Target sequence, a HEAT repeat domain-containing protein from Enterobacterales: MVNENKLHLEKLLDSGESRKVTDTLLYIAYNVSDIEWAEEQLMRMANDSDDDISGLALTCLGHLARVNGKIDKNIVIPFLKDKMSSSNEMVSSRAKDALDDINMFT

Starting nanobody (VHH) sequence: QVQLVESGGGMVQPGGSLRLSCAASGFTFSDYSMSWVRRAPGKGPEWVSYIRENGRLKIYADSVKGRFTISRDNAKNTLYLQMNSLKPEDTALYYCARPYKNSLTEYDYWGQGTQVTVSS

Here is the predicted structure of the unmutated complex.
């Protein structure tokens, strides 16, 4: 049941269409209750070469933590800290914002 | 007894490629996430890449994204790292490591490492 919806969302993330991808990232962060699955999708998209996609995915990790009051700190915090060292200012600033959200809301 | 044995290191020129392998034994490999970690001369350990037990999540340090690809073959109990577009900064001893509680920073077992040297 939930697997069918997740497969559809994964297909949208893999569509190659920037608006579909960014809309889907926001949907996942605010609406999906399976936090582990949502973390996986957001972290993999944070590695995307398109800065608009990867930057929003990083922001969405913060949203996910804020909406749910919890996140897997063992993987997400070190992942964000690595992204904070990026020479790409969008990536590093969005990672910092997401980490601030995690520290405030979890 | 848990064992992790890395291989595939060597010397390459900048821009070159290497494929590292890690043979795992002594535990149910398919139940565990795995990481590659490297240690450059005079530096502490640096996380490189992580893969979930089912291969659905693959994540990379920013310094290697787009150049390195992690994979696993659970039927062969083997972890892989394909390294492309190598840079002198990638020179390090590369370890296969088993995360403790899926952590990117804590590991309960390590291999002995395989040396990768990138120089002109």
């Amino acid at each position: 049941m939930v697997n069918e919806n997740k497969l559809h969302l994964e297909k949208l993330l893999d569509s190659g269409e920037s608006r579909k991808v960014t809309d889907t990232l926001l949907y996942i962060a605010y609406n999906v209750s399976d936090i582990e699955w949502a973390e996986e999708q957001l972290m993999r998209m944070a590695n995307d070469s398109d800065d608009d996609i990867s930057g929003l995915a990083l922001t969405c990790l913060g949203h996910l933590a804020r909406v749910n009051g919890k996140i897997d700190k063992n993987i997400v915090i070190p992942f964000l800290k690595d992204k904070m060292s990026s020479s790409n200012e969008m990536v590093s600033s969005r990672a910092k914002d997401a980490l601030d959200d995690i520290n405030m809301f979890t | 007894q848990v064992q992790l044995v890395e291989s595939g290191g060597g010397m390459v020129q900048p821009g070159g490629s290497l494929r590292l392998s890690c043979a795992a034994s002594g535990f149910t490999f398919s139940d565990y996430s795995m990481s590659w970690v490297r240690r450059a001369p005079g530096k502490g350990p640096e996380w490189v890449s992580y893969i979930r037990e089912n291969g659905r999540l693959k994540i990379y340090a920013d310094s290697v994204k787009g150049r390195f690809t992690i994979s696993r073959d659970n039927a062969k109990n083997t972890l892989y790292l394909q390294m492309n577009s190598l840079k002198p900064e990638d020179t390090a001893l590369y370890y296969c490591a088993r995360p403790y509680k899926n952590s990117l920073t804590e590991y309960d077992y390590w291999g002995q490492g395989t040396q990768v040297t990138v120089s002109s």

Residues were numbered sequentially along each chain. All structures were predicted and all binding outcomes inferred from them; nothing was measured.

The target site was largely helical, with hydrophobic M43, I75, P78 and F79 alongside acidic E36 and E40. In the binder's CDR2, R52 formed salt bridges with both glutamates, while Y50, L57 and I59 met the hydrophobic surface. Binder CDR3 reached target N74 and P78, and the framework lay against target D82 and K83.

## Round 1

There was reason to expect that L to R at position 104, in CDR3, made binding much weaker than in the starting design. The leucine had rested against target I75, P78 and F79, with a backbone hydrogen bond to N74. The variant could not be placed reliably, plausibly because a charged group suited this nonpolar patch poorly.

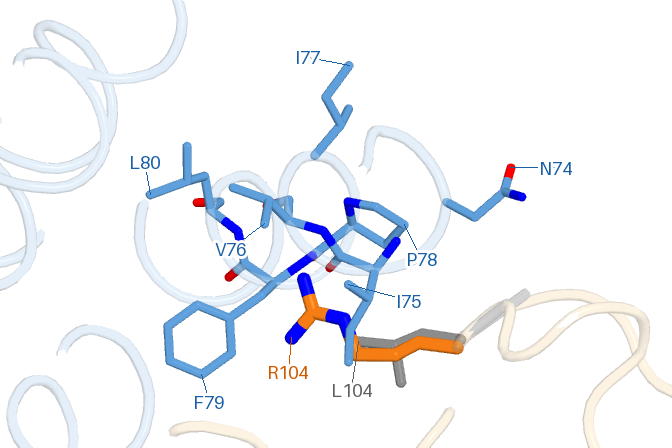
L to R at position 104, overlaid on the earlier pose near target I75, P78 and F79, with the old side chain gray, the new one orange and target residues blue. The close-ups each come from a single predicted structure, whose polar contacts are dashed; the description keeps to bonds found in a majority of the models.

## Round 2

Given S to D at position 30, L to F at 57 and P to A at 99, the variant was expected to far surpass the starting design in binding, and it became the current lead. Binder F57 kept the contacts with target E40 and M43 but not R44; positions 30 (CDR1) and 99 (CDR3) had no consistent partner before or after. Binder K65 gained contact with target N47, while binder I59 lost target I75. An aromatic ring may have fitted the methionine better, although no substitution was isolated.

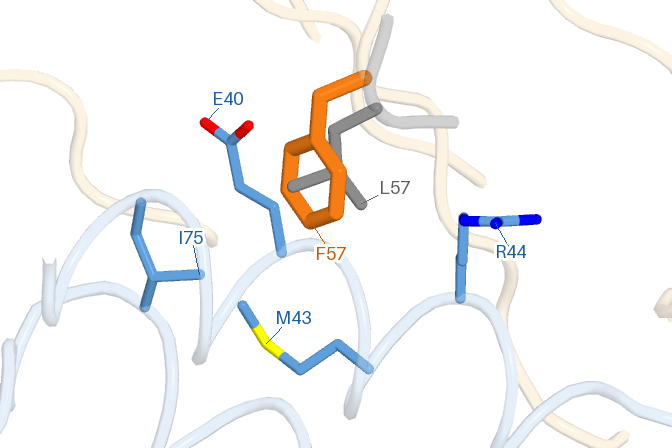
L to F at position 57, with target E40, M43, R44 and I75.

## Round 3

With R to V at position 52, F to Y at 57 and K to Q at 101, the predicted verdict for binding was severe impairment. No dependable complex emerged. Valine could not replace the arginine's salt bridges to target E36 and E40, a likely cost, though the other substitutions may have contributed.

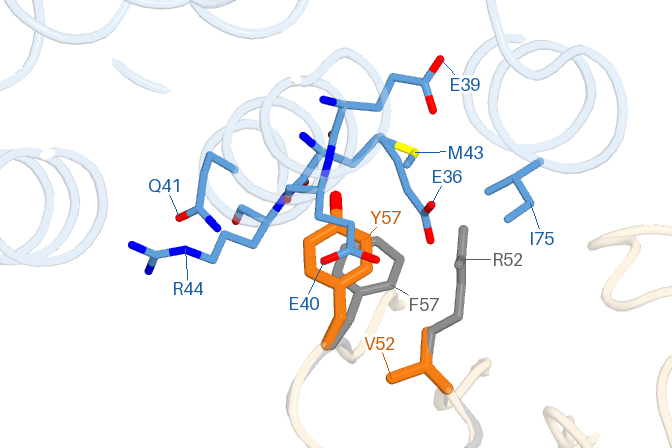
R to V at position 52 and F to Y at 57, overlaid near target E36, E40 and M43.

## Round 4

Substituting F to Y at position 57, L to V at 104 and T to V at 105 was expected to weaken binding greatly. The binder's placement became uncertain. A shorter side chain at 104 may have failed to span target I75, P78 and F79, while tyrosine added a hydroxyl to the ring that had met target M43.

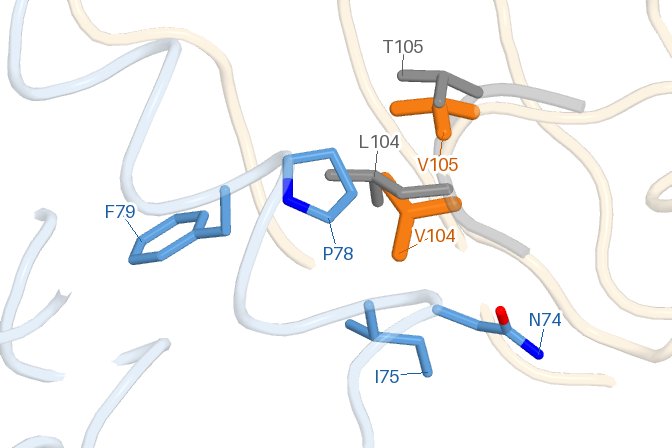
L to V at position 104 and T to V at 105, overlaid near target N74, I75, P78 and F79.

## Round 5

Given Y to I at position 50 and F to L at 57, predicted binding fell far short of the current lead. These CDR2 rings had covered target I75 and target E40 and M43, respectively. The variant had no reliable docking position, suggesting that smaller aliphatic groups filled this surface inadequately.

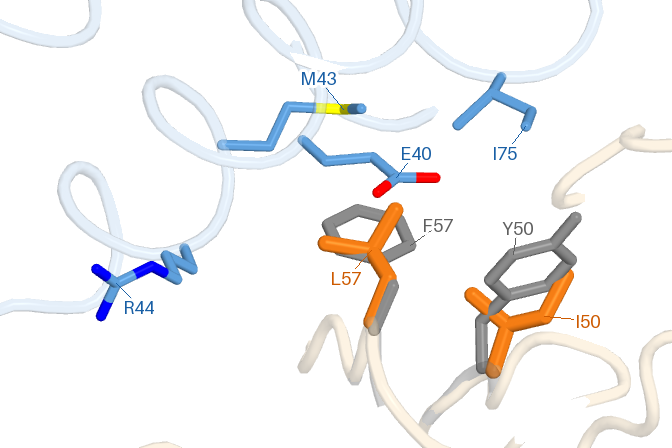
Y to I at position 50 and F to L at 57, overlaid near target E40, M43 and I75.

## Round 6

When F to Y at position 57 and S to N at 103 were introduced, the computed verdict was a large impairment. No trustworthy arrangement was found. Because binder S103 had only grazed target N74, suspicion fell on the new hydroxyl at 57, which could be costly to bury, but the two effects were not separated.

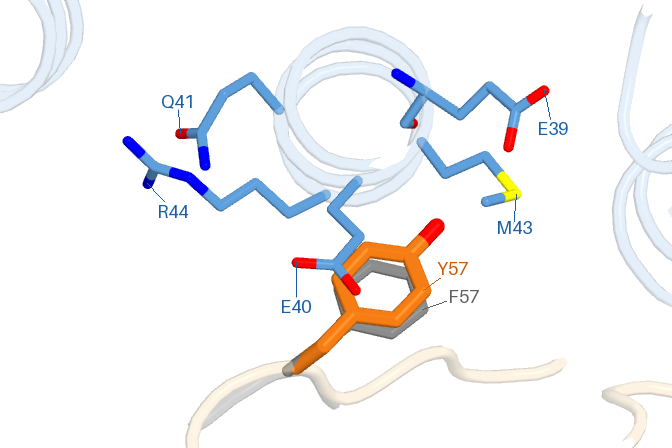
F to Y at position 57, overlaid near target E40, M43 and R44.

## Round 7

There was reason to expect much weaker binding from F to R at position 57 with K to E at 58. Binder F57 had lain against target E40 and M43, and binder K58 had brushed target R44. Although both new charges looked complementary, the complex was poorly defined; charge pairing apparently could not replace the ring's packing.

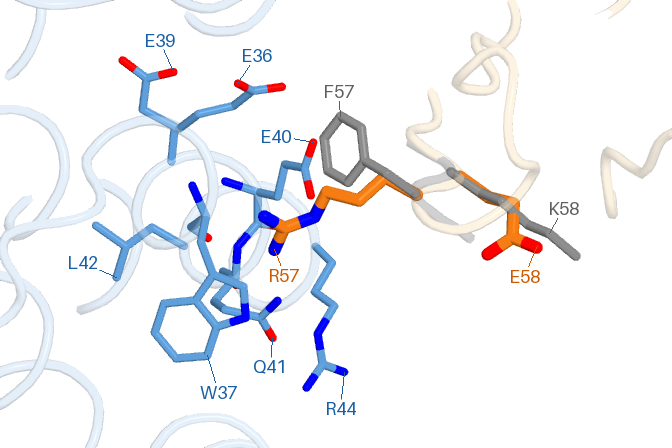
F to R at position 57 and K to E at 58, overlaid near target E36, E40 and R44.

## Round 8

Given R to H at position 52, S to F at 103 and L to T at 104, the variant was expected to bind far less well than the current lead. Its position on the target was unresolved. Shorter, mostly neutral histidine probably forfeited the salt bridges to target E36 and E40, and threonine offered less nonpolar surface to target I75, P78 and F79.

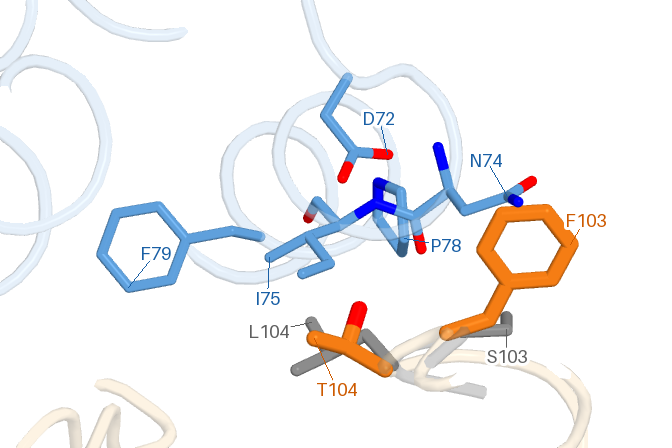
S to F at position 103 and L to T at 104, overlaid near target N74, I75, P78 and F79.

## Round 9

For F to L at position 57, A to P at 99 and E to S at 106, the predicted verdict was severe impairment. Leucine still contacted target E40 and M43, but the binder shifted, and its Y60 and K65 lost their contacts with target N47. Neither CDR3 position engaged the target steadily before or after. Two of the substitutions reversed changes from round 2, suggesting that at least one of those had mattered.

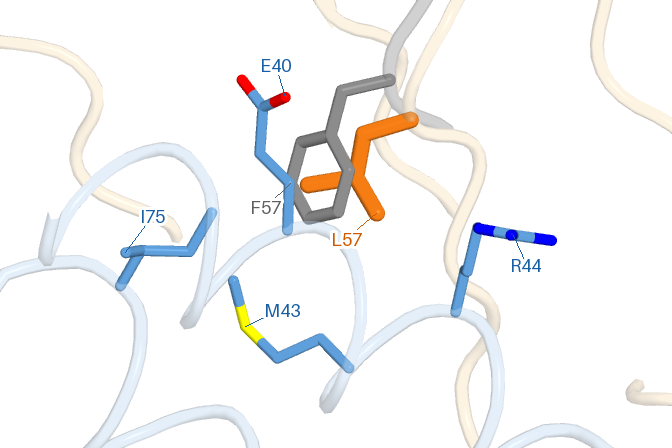
F to L at position 57, with target E40, M43, R44 and I75.

## Round 10

Combining F to V at position 57, I to L at 59 and L to Q at 104 was expected to make binding much weaker. The original residues had together covered target M43, I75, P78 and F79. Shrinking the first, reshaping the second and making the third polar probably eroded that packing, and no credible binding mode remained.

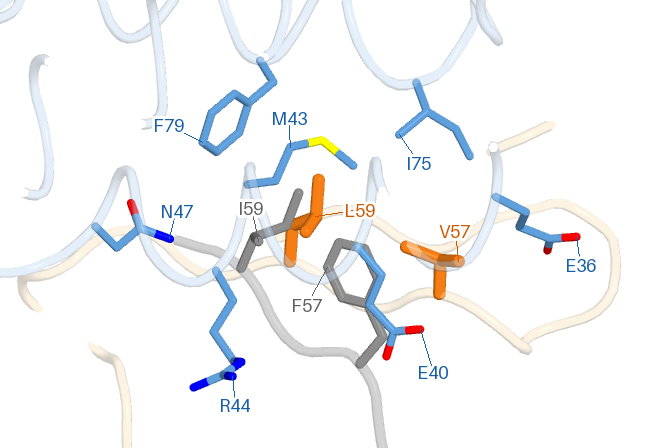
F to V at position 57 and I to L at 59, with target E40, M43, I75 and F79.

## Round 11

Given Y to D at position 100, in CDR3, the variant was expected to surpass the current lead in binding, and it was carried forward. Tyrosine had made no lasting contact, and aspartate only skimmed target N74. The binder shifted, bringing its W47 onto target I75 and P78 and its E46 near the like-charged target D82. Hydrogen bonds from binder Y60 to target N47 and K83, and from binder D62 to target S86, disappeared. The benefit may therefore have been indirect, arising through the tryptophan's added packing.

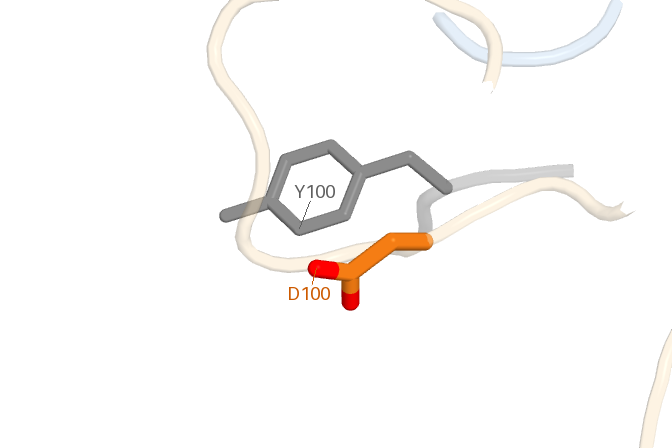
Y to D at position 100, with the old binder overlaid on the new pose and no target residue near enough to draw.

## Round 12

With K to S at position 101, E to F at 106 and Y to L at 107, the computed verdict was impairment. Binder F106 preserved contact with target P78 but lost the glutamate's salt bridge to target K81. Position 107 lost a marginal contact with target P78, while 101 still grazed target N74. Either loss, or the added bulk at 106, could have contributed.

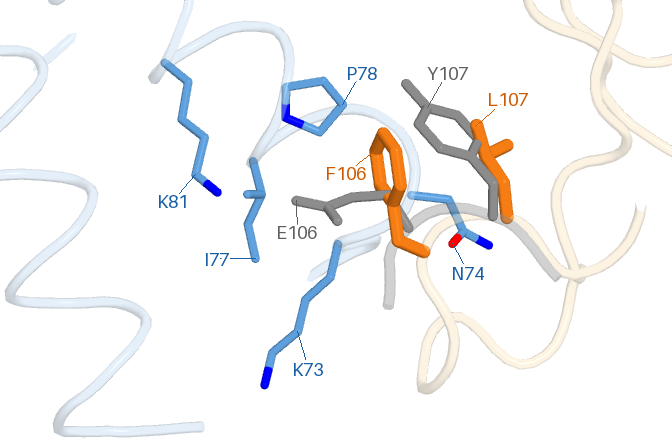
E to F at position 106 and Y to L at 107, with target I77, P78 and K81.

## Round 13

There was reason to expect that Y to E at position 50 with F to R at 57 weakened binding greatly. The variant could not be docked with confidence. Charges replaced the rings that had met target I75 and M43, where shedding water would probably have gone uncompensated.

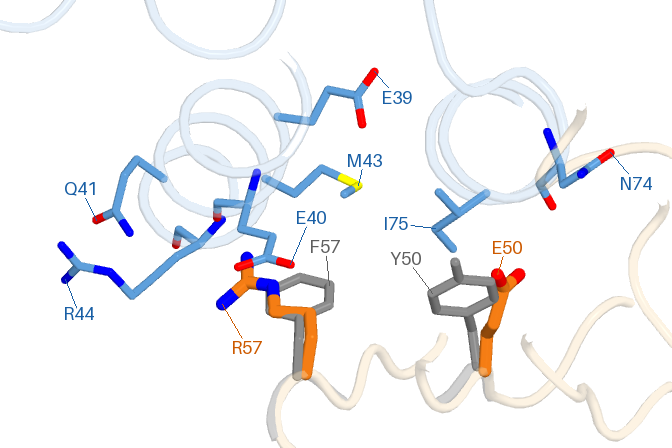
Y to E at position 50 and F to R at 57, overlaid near target E40, M43 and I75.

## Round 14

Given A to P at position 99, K to G at 101 and T to V at 105, the variant was expected to roughly equal the current lead in binding, and it was not adopted. Proline kept alanine's contact with target N74, glycine still brushed that residue, and valine lost a faint contact with it. These small differences suggested tolerant positions.

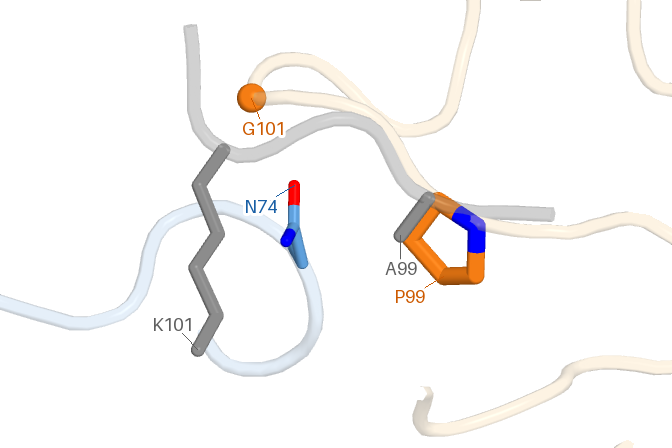
A to P at position 99 and K to G at 101, with target N74.

## Round 15

For E to S at position 106, the predicted verdict was essentially no change, and the current lead was retained. Serine gave up packing with target P78 and the salt bridge to target K81, merely grazing target N74. The bridge thus appeared dispensable, and its loss alone was unlikely to explain round 12.

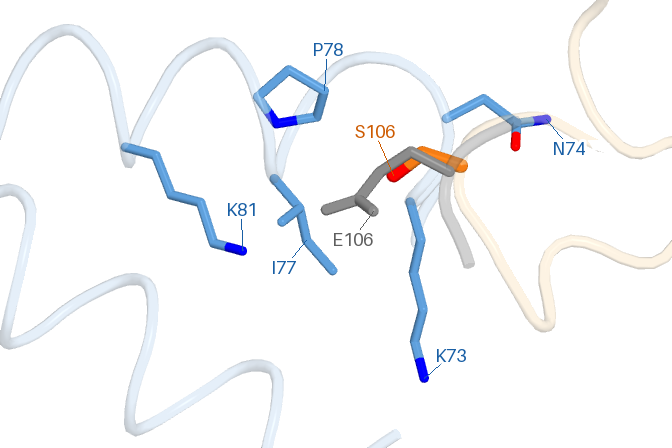
E to S at position 106, with target N74, P78 and K81.

## Round 16

Substituting K to I at position 58 and S to G at 103 was expected to strengthen binding, and both were carried forward. Unlike serine, glycine formed a main-chain hydrogen bond with the backbone of target K73, perhaps through its greater conformational freedom. Binder D62 lost its packing against target K83. Position 58 had no stable contact in either form, although an indirect contribution remained possible.

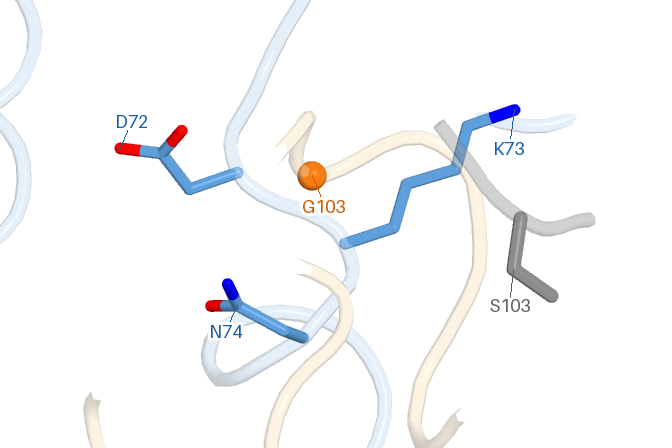
S to G at position 103, with the old binder overlaid on the new pose near target D72, K73 and N74.

## Round 17

Given F to I at position 57, E to H at 106 and Y to T at 107, predicted binding fell far short of the current lead. No well-defined complex resulted. Binder E106 had engaged target I77, P78 and K81, and binder Y107 had lightly met target N74 and P78. Since 106 had tolerated serine, losing the ring against target M43 was the likelier cause, though it was not isolated.

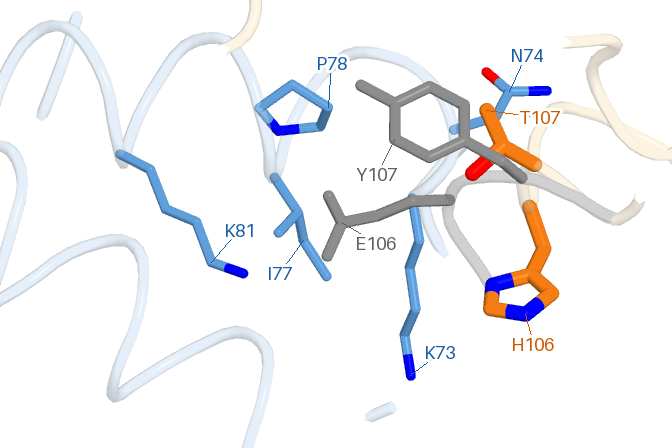
E to H at position 106 and Y to T at 107, overlaid near target N74, I77, P78 and K81.

## Final design and target preferences

The best design came from round 16 and was predicted to bind far better than the start, with a confidently modelled interface. It carried S to D at position 30, L to F at 57, K to I at 58, P to A at 99, Y to D at 100 and S to G at 103.

Final sequence: QVQLVESGGGMVQPGGSLRLSCAASGFTFDDYSMSWVRRAPGKGPEWVSYIRENGRFIIYADSVKGRFTISRDNAKNTLYLQMNSLKPEDTALYYCARADKNGLTEYDYWGQGTQVTVSS

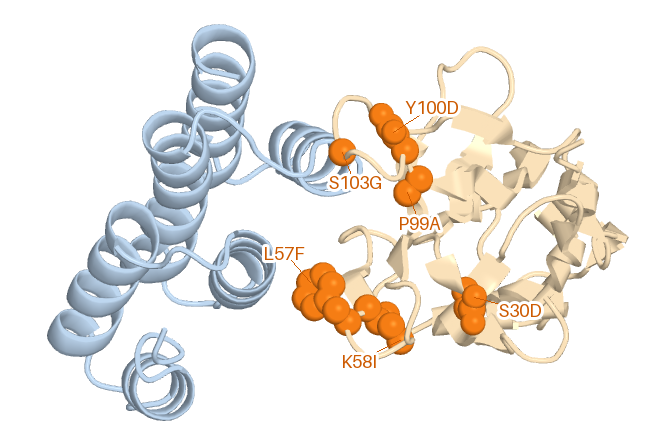
The final complex, with the target pale blue, the binder pale orange and side chains that differ from the start as orange spheres.

The predictions favored a hydrophobic binder face of W47, Y50, F57 and I59 over target M43, I75, P78 and F79, flanked by binder R52 pairing with target E36, E39 and E40. In the framework, binder D62 and K65 added polar links to target K83 and N47, respectively. In CDR3, the favored arrangement used backbone hydrogen bonds from binder D100, G103 and T105 to the target loop at K73 and N74, while binder positions 99, 101, 105 and 106 tolerated some change.

The predictions argued against placing charged or smaller side chains over the hydrophobic patch, or removing the binder's arginine at 52. Every variant that replaced binder F57, even with tyrosine, fared far worse, although each carried other substitutions. Replacing binder L104 was also disfavored in the earlier pose, but only arginine was tested alone, and the leucine was not among the main contacts of the final interface.